# Designing a nanobody against an ASCH domain protein

The target was an ASCH domain-containing protein from the Terrabacteria group, possibly one domain of a longer chain.

Target sequence: MIISERTAQFGWEDDDGRGMRIIRMIMDGSKTATCSPMFSYTEDELAEIYANKDQIVTVIDKDERPWCNIRMLDVFETPFGDPDPRLVSGEGAGEDAEKFRQDHRLEWKDWFEEQGYALTEQMMLVAEVFELVEVAE

Starting nanobody: QVQLAESGGGLVQPGGSLRLSCSASGGSSVFAAMGWYRQAPGKQRELVASIITYLEETTNYADSVKGRFTISRDNVEKRVYLEMNNLKPEDTAVYYCNAFRRRAEYWGQGTQVTVSS

This is the structural model for those sequences.
Amino acid sequence: MIISERTAQFGWEDDDGRGMRIIRMIMDGSKTATCSPMFSYTEDELAEIYANKDQIVTVIDKDERPWCNIRMLDVFETPFGDPDPRLVSGEGAGEDAEKFRQDHRLEWKDWFEEQGYALTEQMMLVAEVFELVEVAE
Amino acid sequence: QVQLAESGGGLVQPGGSLRLSCSASGGSSVFAAMGWYRQAPGKQRELVASIITYLEETTNYADSVKGRFTISRDNVEKRVYLEMNNLKPEDTAVYYCNAFRRRAEYWGQGTQVTVSS
């Protein structure tokens, strides 16, 4: 597998294996999109993510170990309360936007509620939609 | 592998002041969402203050520290500060820097603050 200089990292210290679970879902085809709150990006990070459109990106774990290559099909903003169907489906919720929202309320609960920031329907997400190209040997 | 490092902790008398600092090493990241947490012995870790710099700067404080503590960010030096004034024995804890970036959460090693006569 050719390692791209463009990377997408999943996982961090003490994440309870969450990063690797996500990487495995990407590699088995069950996950074809990801998102994060727009407020969690700097301007430079936003520019970099948008530059990934139509590019090969190497998926890496918390130790920077490469696992697979994806092609970034689109990068866009979508509100949490009315999420783009490709994001909903790509995150494993099929056509069920409410399941998508409930899953992410749970995933982000500690950070938002403990810090006093509201996870509202108007909150903007940055969405990345992609397809698997190659798995590392 | 981003690592956060805290500094500025120590022993201080009640009513005193300290300034905590947090910086990132490794990687290259500026973080848009950062915060300070603390944990006293036998207690759960709790939020002290947070700062988000998306669109405009937004800060949040625990009720127990409002008016005494100030969180701020230096975009040039890539540091987050916690100014702690009028310290009380109840503020004694290990203080941790935290950052939220996209899909990941990062924690520092902690710095001890002890407020004692």

The target site combined helix residues (Glu45, Ile49, Trp108, Trp111, Glu114, Gln115), strand residues (Gln9, Ser36, Pro37, Glu128) and loop residues (Trp12, Met38 to Thr42, Tyr117). Both chains are numbered sequentially, with no antibody numbering scheme.

All structures here were modeled, and every verdict on binding is a prediction drawn from them, not a measurement. Each design was built on and compared with the working design, the best found up to that point. Initially this was the starting nanobody, which could not be placed reliably on the target, so its residues had no assignable contacts.

## CDR1 and CDR2

The first design combined Val30Arg in CDR1 with Ser50Trp in CDR2, adding a positive charge and a bulky ring. Predicted binding was reduced. The binder's placement stayed uncertain, so no contacts explained the loss.

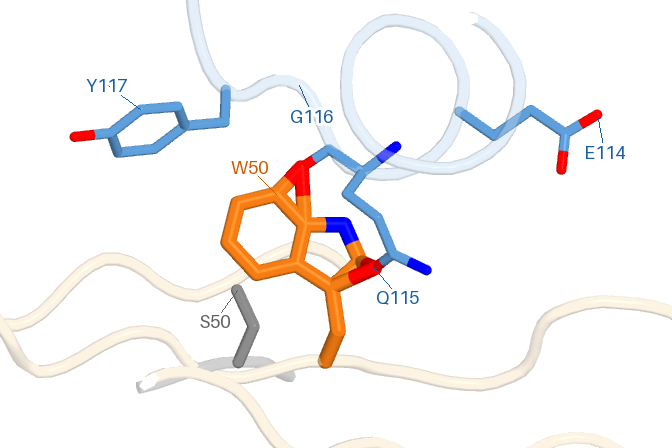
Ser50Trp with target Glu114, Gln115 and Tyr117; in close-ups the old side chain is gray, the new one orange and the target's residues blue. These views use one predicted model apiece and draw its polar contacts as dashes; the description keeps to bonds found in a majority of the models.

Tyr54Ile exchanged a CDR2 aromatic ring for a branched aliphatic side chain. Predicted binding was essentially unchanged, the pose remained unresolved, and Tyr54 stayed.

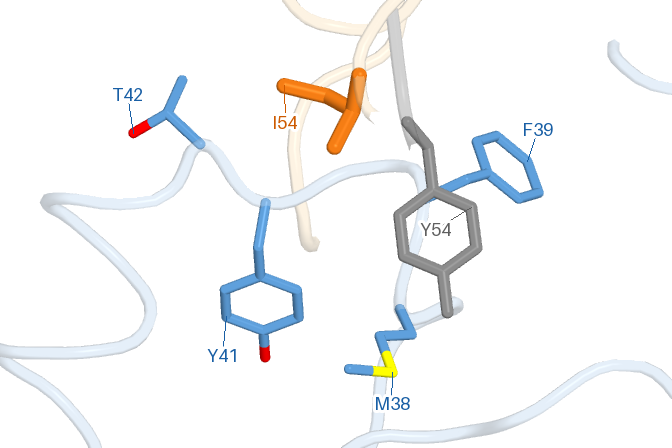
Tyr54Ile with target Met38, Phe39, Tyr41 and Thr42.

## CDR3 and its neighboring loops

Ile52Tyr enlarged a CDR2 side chain, while Arg103Lys kept a long, positive one in CDR3. The pair ranked worse. With no trustworthy complex, neither mutation could be singled out.

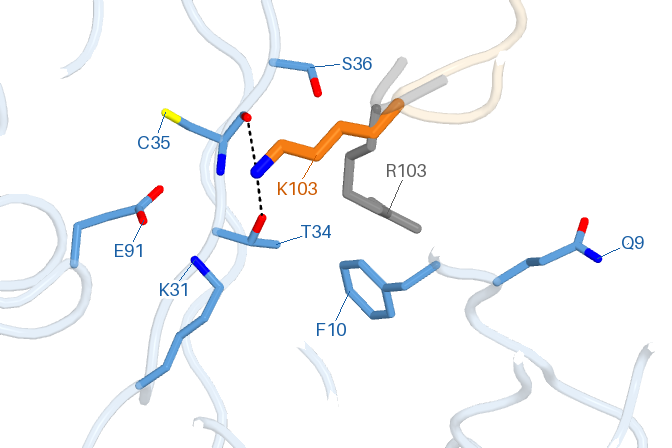
Arg103Lys with target Gln9, Thr34, Cys35, Ser36 and Glu91.

Next, Phe31Ile removed a ring from CDR1 and Arg101Tyr put one in place of a CDR3 charge. This reduced predicted binding, again without a dependable pose.

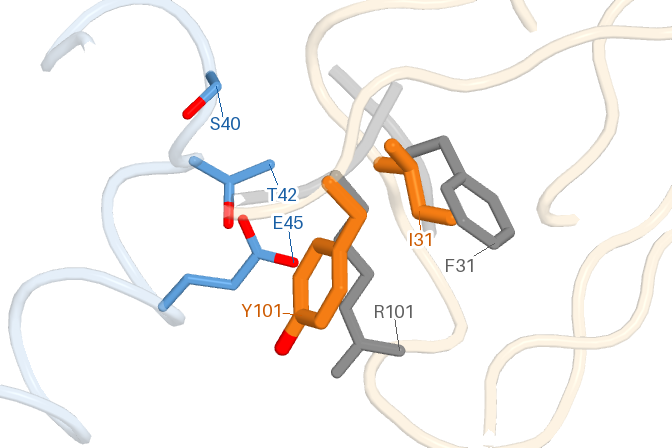
Arg101Tyr and Phe31Ile with target Ser40, Thr42 and Glu45.

Phe100Leu and Arg101Asn made adjacent CDR3 residues smaller. The design ranked worse and found no clear placement. Both designs lacking Arg101 had now lost ground, though each carried another mutation.

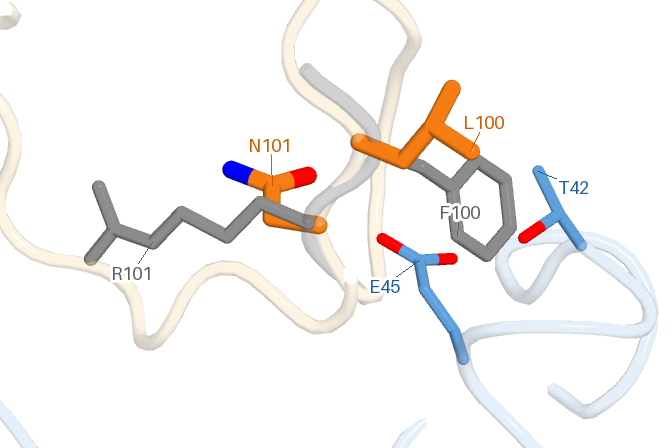
Phe100Leu and Arg101Asn with target Thr42 and Glu45, the old binder laid onto the new pose.

A broader trimming joined Tyr54Asn in CDR2 to Phe100Gly, Arg103Ala and Tyr106Phe in CDR3. Predicted binding was reduced and the pose stayed in doubt. Losing aromatic surface may have cost something, but the effects could not be separated.

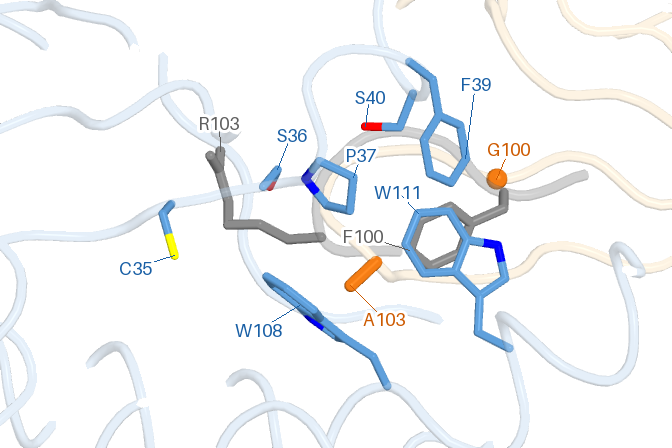
Arg103Ala and Phe100Gly with target Ser36, Phe39, Ser40, Trp108 and Trp111.

## The CDR1 and CDR2 side

Phe31Leu with Ser50Phe took a ring out of CDR1 and added one to CDR2. Predicted binding was about the same, with no convincing pose, and neither mutation was kept.

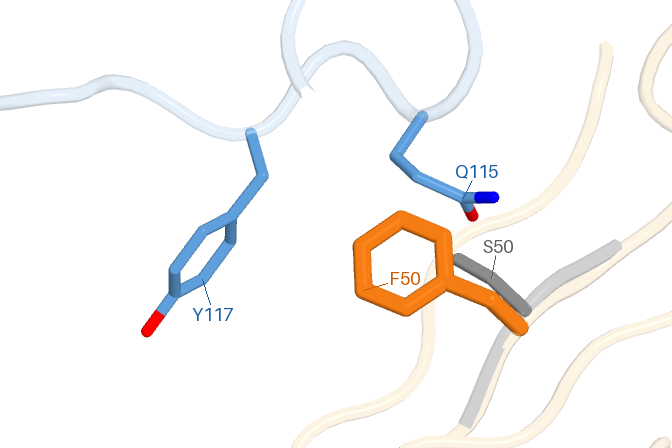
Ser50Phe with target Gln115 and Tyr117.

Ala32His replaced a CDR1 methyl group with a polar ring. It ranked worse. The position may have favored a small residue, although the model was too uncertain to show crowding.

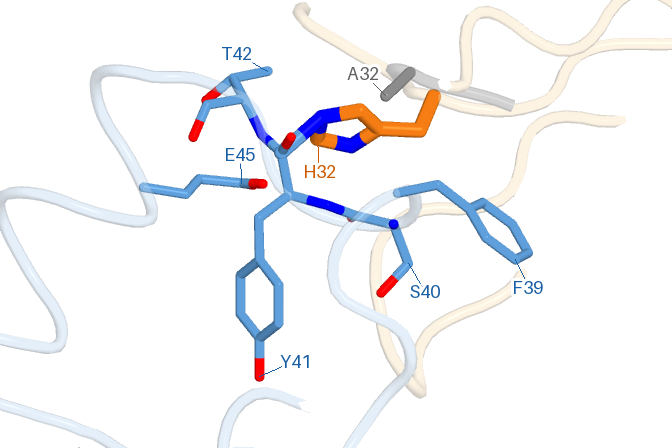
Ala32His with target Phe39, Ser40, Tyr41, Thr42 and Glu45.

Ile52Asn put an amide of similar size in place of a hydrophobic CDR2 side chain. Predicted binding was reduced. The binder still lacked a firm placement, so a need for nonpolar surface here was only an inference.

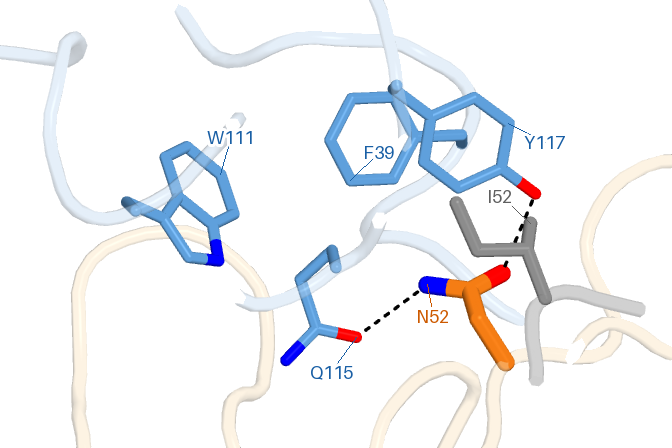
Ile52Asn with target Phe39, Trp111, Gln115 and Tyr117.

Val30Lys and Ala33Phe enlarged CDR1 residues, alongside Tyr54Val and Thr58Ile in CDR2. The combination ranked worse, and there were no reliable contacts to say why.

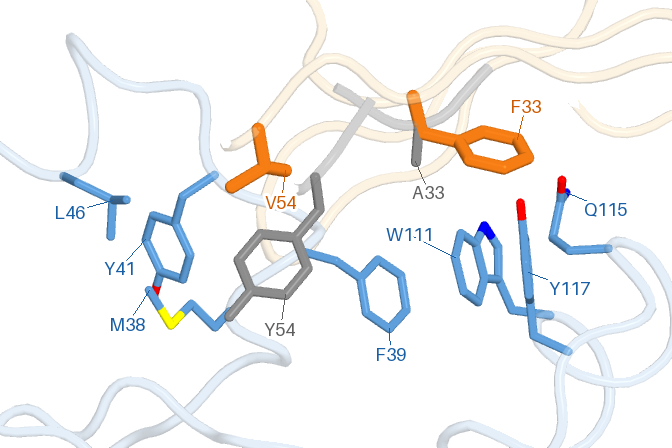
Tyr54Val and Ala33Phe with target Met38, Phe39, Tyr41 and Trp111.

## CDR3 and CDR2

Phe100Gln and Arg102Gln replaced a ring and a charge in CDR3 with neutral amides. Predicted binding was reduced, with the pose still unsettled. Every design that gave up Phe100 had ranked worse, though none changed it alone.

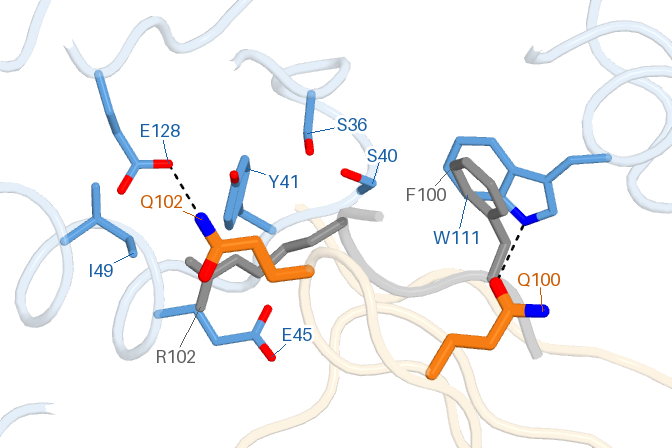
Arg102Gln and Phe100Gln with target Ser36, Ser40, Tyr41, Trp111 and Glu128.

Thr59Asp introduced a negative charge in CDR2. It left predicted binding unchanged and the placement no clearer, so the starting nanobody remained the working design.

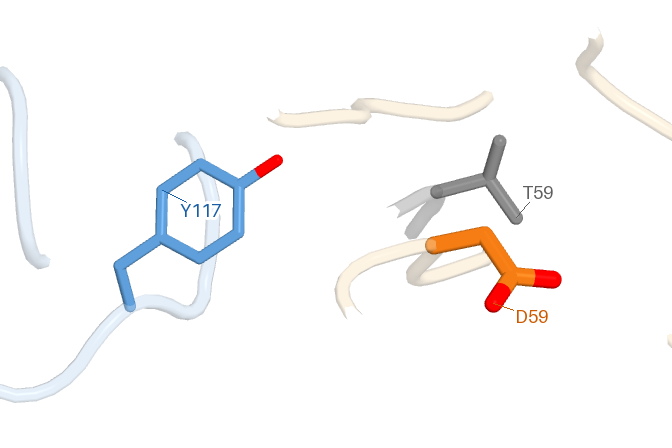
Thr59Asp with target Tyr117.

Leu55Arg added a positive charge to CDR2, and Arg103Gly removed a CDR3 side chain altogether. Predicted binding was greatly improved, and this became the working design. The binder now had a credible pose, in which the Gly103 backbone hydrogen-bonded to target Ser40 and Trp108, while Arg55 made no consistent contact.

Glycine's small size and flexibility plausibly let the loop lie close enough to form those bonds. Lysine and alanine at this position had not produced such a pose, though both came with other mutations. The contacts pointed to Gly103, but no design separated it from Arg55.

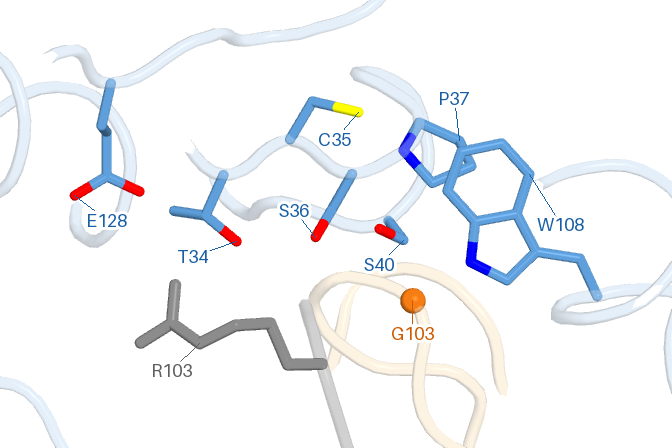
Arg103Gly with target Ser36, Pro37, Ser40, Trp108 and Glu128.

## Around the target's Phe39 and Trp111

Ala33Val enlarged a CDR1 residue that had only grazed target Trp111. The design ranked better and became the working design. Val33 packed against target Phe39 and Trp111, suggesting that its extra methyl groups filled a gap beside those rings. The much larger phenylalanine had appeared here in a poorer design, among other mutations.

The framework contacts shifted too. Binder Asn60 gained hydrogen bonds to the backbone and side chain of target Gln115 and rested against Tyr117, while binder Arg45 lost a salt bridge to target Glu114.

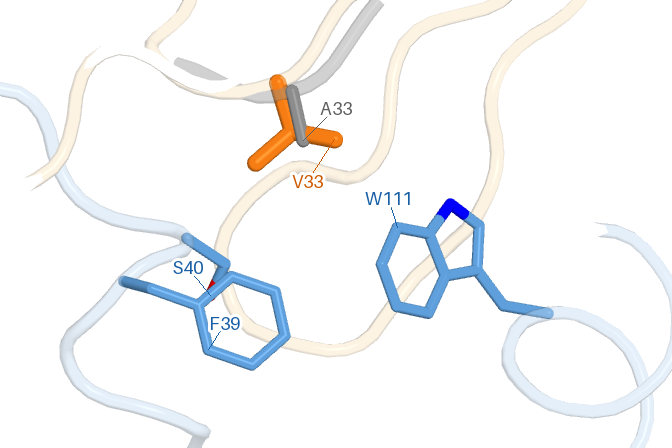
Ala33Val with target Phe39, Ser40 and Trp111.

The next design combined Ala32Arg, Arg101Tyr, Arg102Tyr and Tyr106Phe. Binder Ala32 had lain against target Tyr41 and Thr42, Arg101 had formed a salt bridge with Glu45, and Tyr106 had leaned on Trp12. Binder Arg102 had paired with target Glu128, packed against Tyr41 and Ile49, and hydrogen-bonded through its backbone to Ser36 and Ser40.

Predicted binding was sharply reduced, and the design was dropped. The binder could no longer be placed with confidence. Tyrosine cannot replace arginine in a salt bridge, and a long residue at position 32 may have crowded the target, but the blame could not be divided.

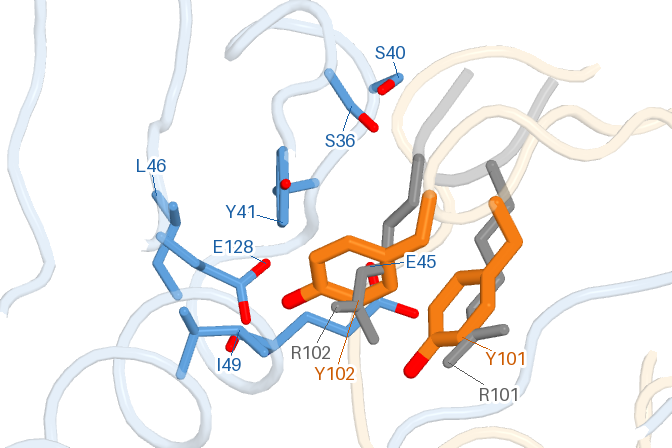
Arg102Tyr and Arg101Tyr with target Ser40, Tyr41, Glu45, Ile49 and Glu128, the variant laid onto the earlier design's pose.

Tyr54Phe removed the hydroxyl from a CDR2 ring that sat against target Met38 and Phe39. Predicted binding was unchanged, and the working design stayed as it was. Phe54 touched the same residues, so the hydroxyl seemed to contribute little.

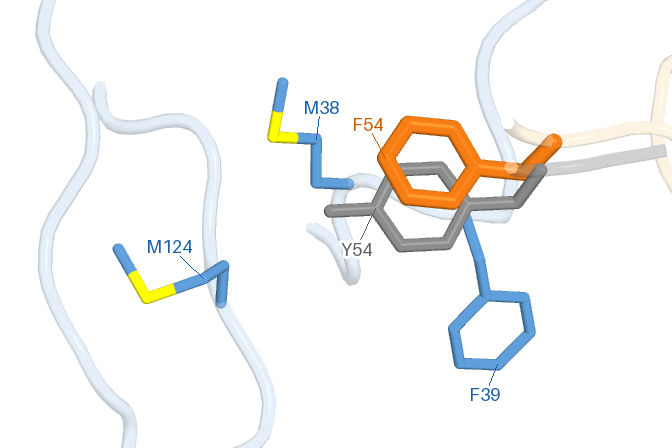
Tyr54Phe with target Met38, Phe39 and Met124.

Tyr54Phe was then combined with Phe31Pro, Glu56Gly and Glu105Asp. Besides the Tyr54 packing, binder Phe31 had brushed target Thr42 and Glu45, and Glu56 had no lasting contact. Binder Glu105 had packed against target Trp111 but lay close to the like charge of Glu114.

Predicted binding was improved, and all four mutations were kept. Pro31 just reached target Thr42, Phe54 held its packing, Gly56 had no steady partner, and Asp105 lightly touched Trp12 and Trp111. Framework Leu47 gained contact with target Glu114. The shorter aspartate may have eased repulsion from Glu114, and proline may have stiffened CDR1. Only Tyr54Phe had been tested alone, without effect, so the source of the gain remained open.

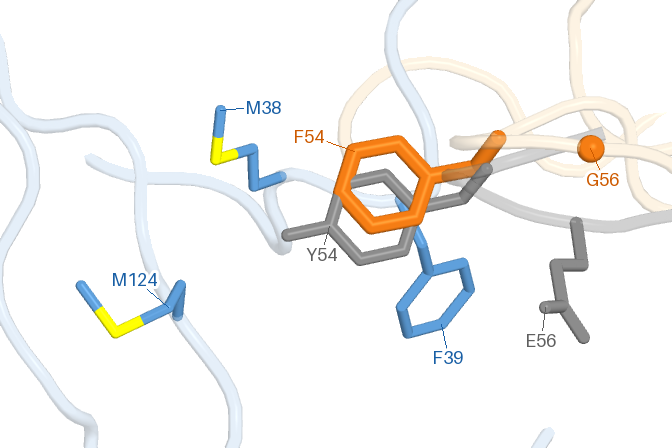
Tyr54Phe and Glu56Gly with target Met38, Phe39 and Met124.

## The whole interface

That last design was the best overall, ranking far better than the start, with a confidently predicted interface. It carried Phe31Pro, Ala33Val, Tyr54Phe, Leu55Arg, Glu56Gly, Arg103Gly and Glu105Asp.

Final nanobody: QVQLAESGGGLVQPGGSLRLSCSASGGSSVPAVMGWYRQAPGKQRELVASIITFRGETTNYADSVKGRFTISRDNVEKRVYLEMNNLKPEDTAVYYCNAFRRGADYWGQGTQVTVSS

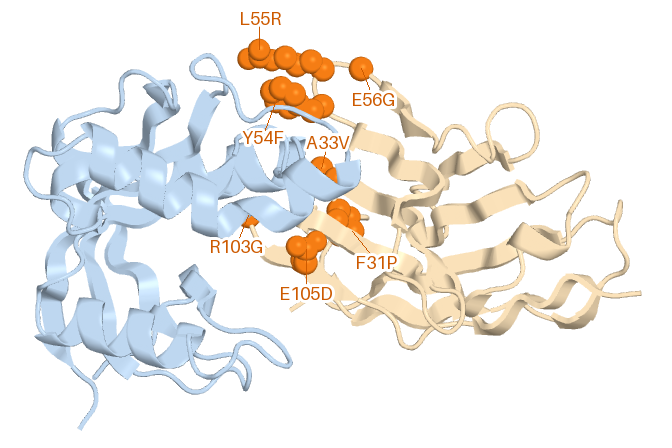
The final complex, with the target pale blue, the binder pale orange and side chains that differ from the start as orange spheres.

The predictions favored a CDR3 that lay close to the target, with the backbones of binder Arg102 and Gly103 hydrogen-bonded to target Ser40. Binder Arg101 and Arg102 supplied positive charges for target Glu45 and Glu128, while Ala104 and Tyr106 covered Trp12.

The target's hydrophobic residues were matched by nonpolar side chains of suitable size. Binder Val33 and Phe100 met target Phe39 and Trp111, Ile52 met Tyr117, and either tyrosine or phenylalanine at 54 served against Met38 and Phe39. A small Ala32 fitted beside target Tyr41 and Thr42.

Near target Glu114 and Gln115, the modeled contacts were largely polar. Binder Tyr37, Ser50 and Asn60 hydrogen-bonded to Gln115, Leu47 packed against both residues, and Arg45 again formed its salt bridge with Glu114.

The predictions argued against histidine at binder position 32 and asparagine at 52. More tentatively, since these changes came in combinations, they disfavored replacing Phe100, Arg101 or Arg102, keeping a side chain at 103, and holding a negative charge close to target Glu114.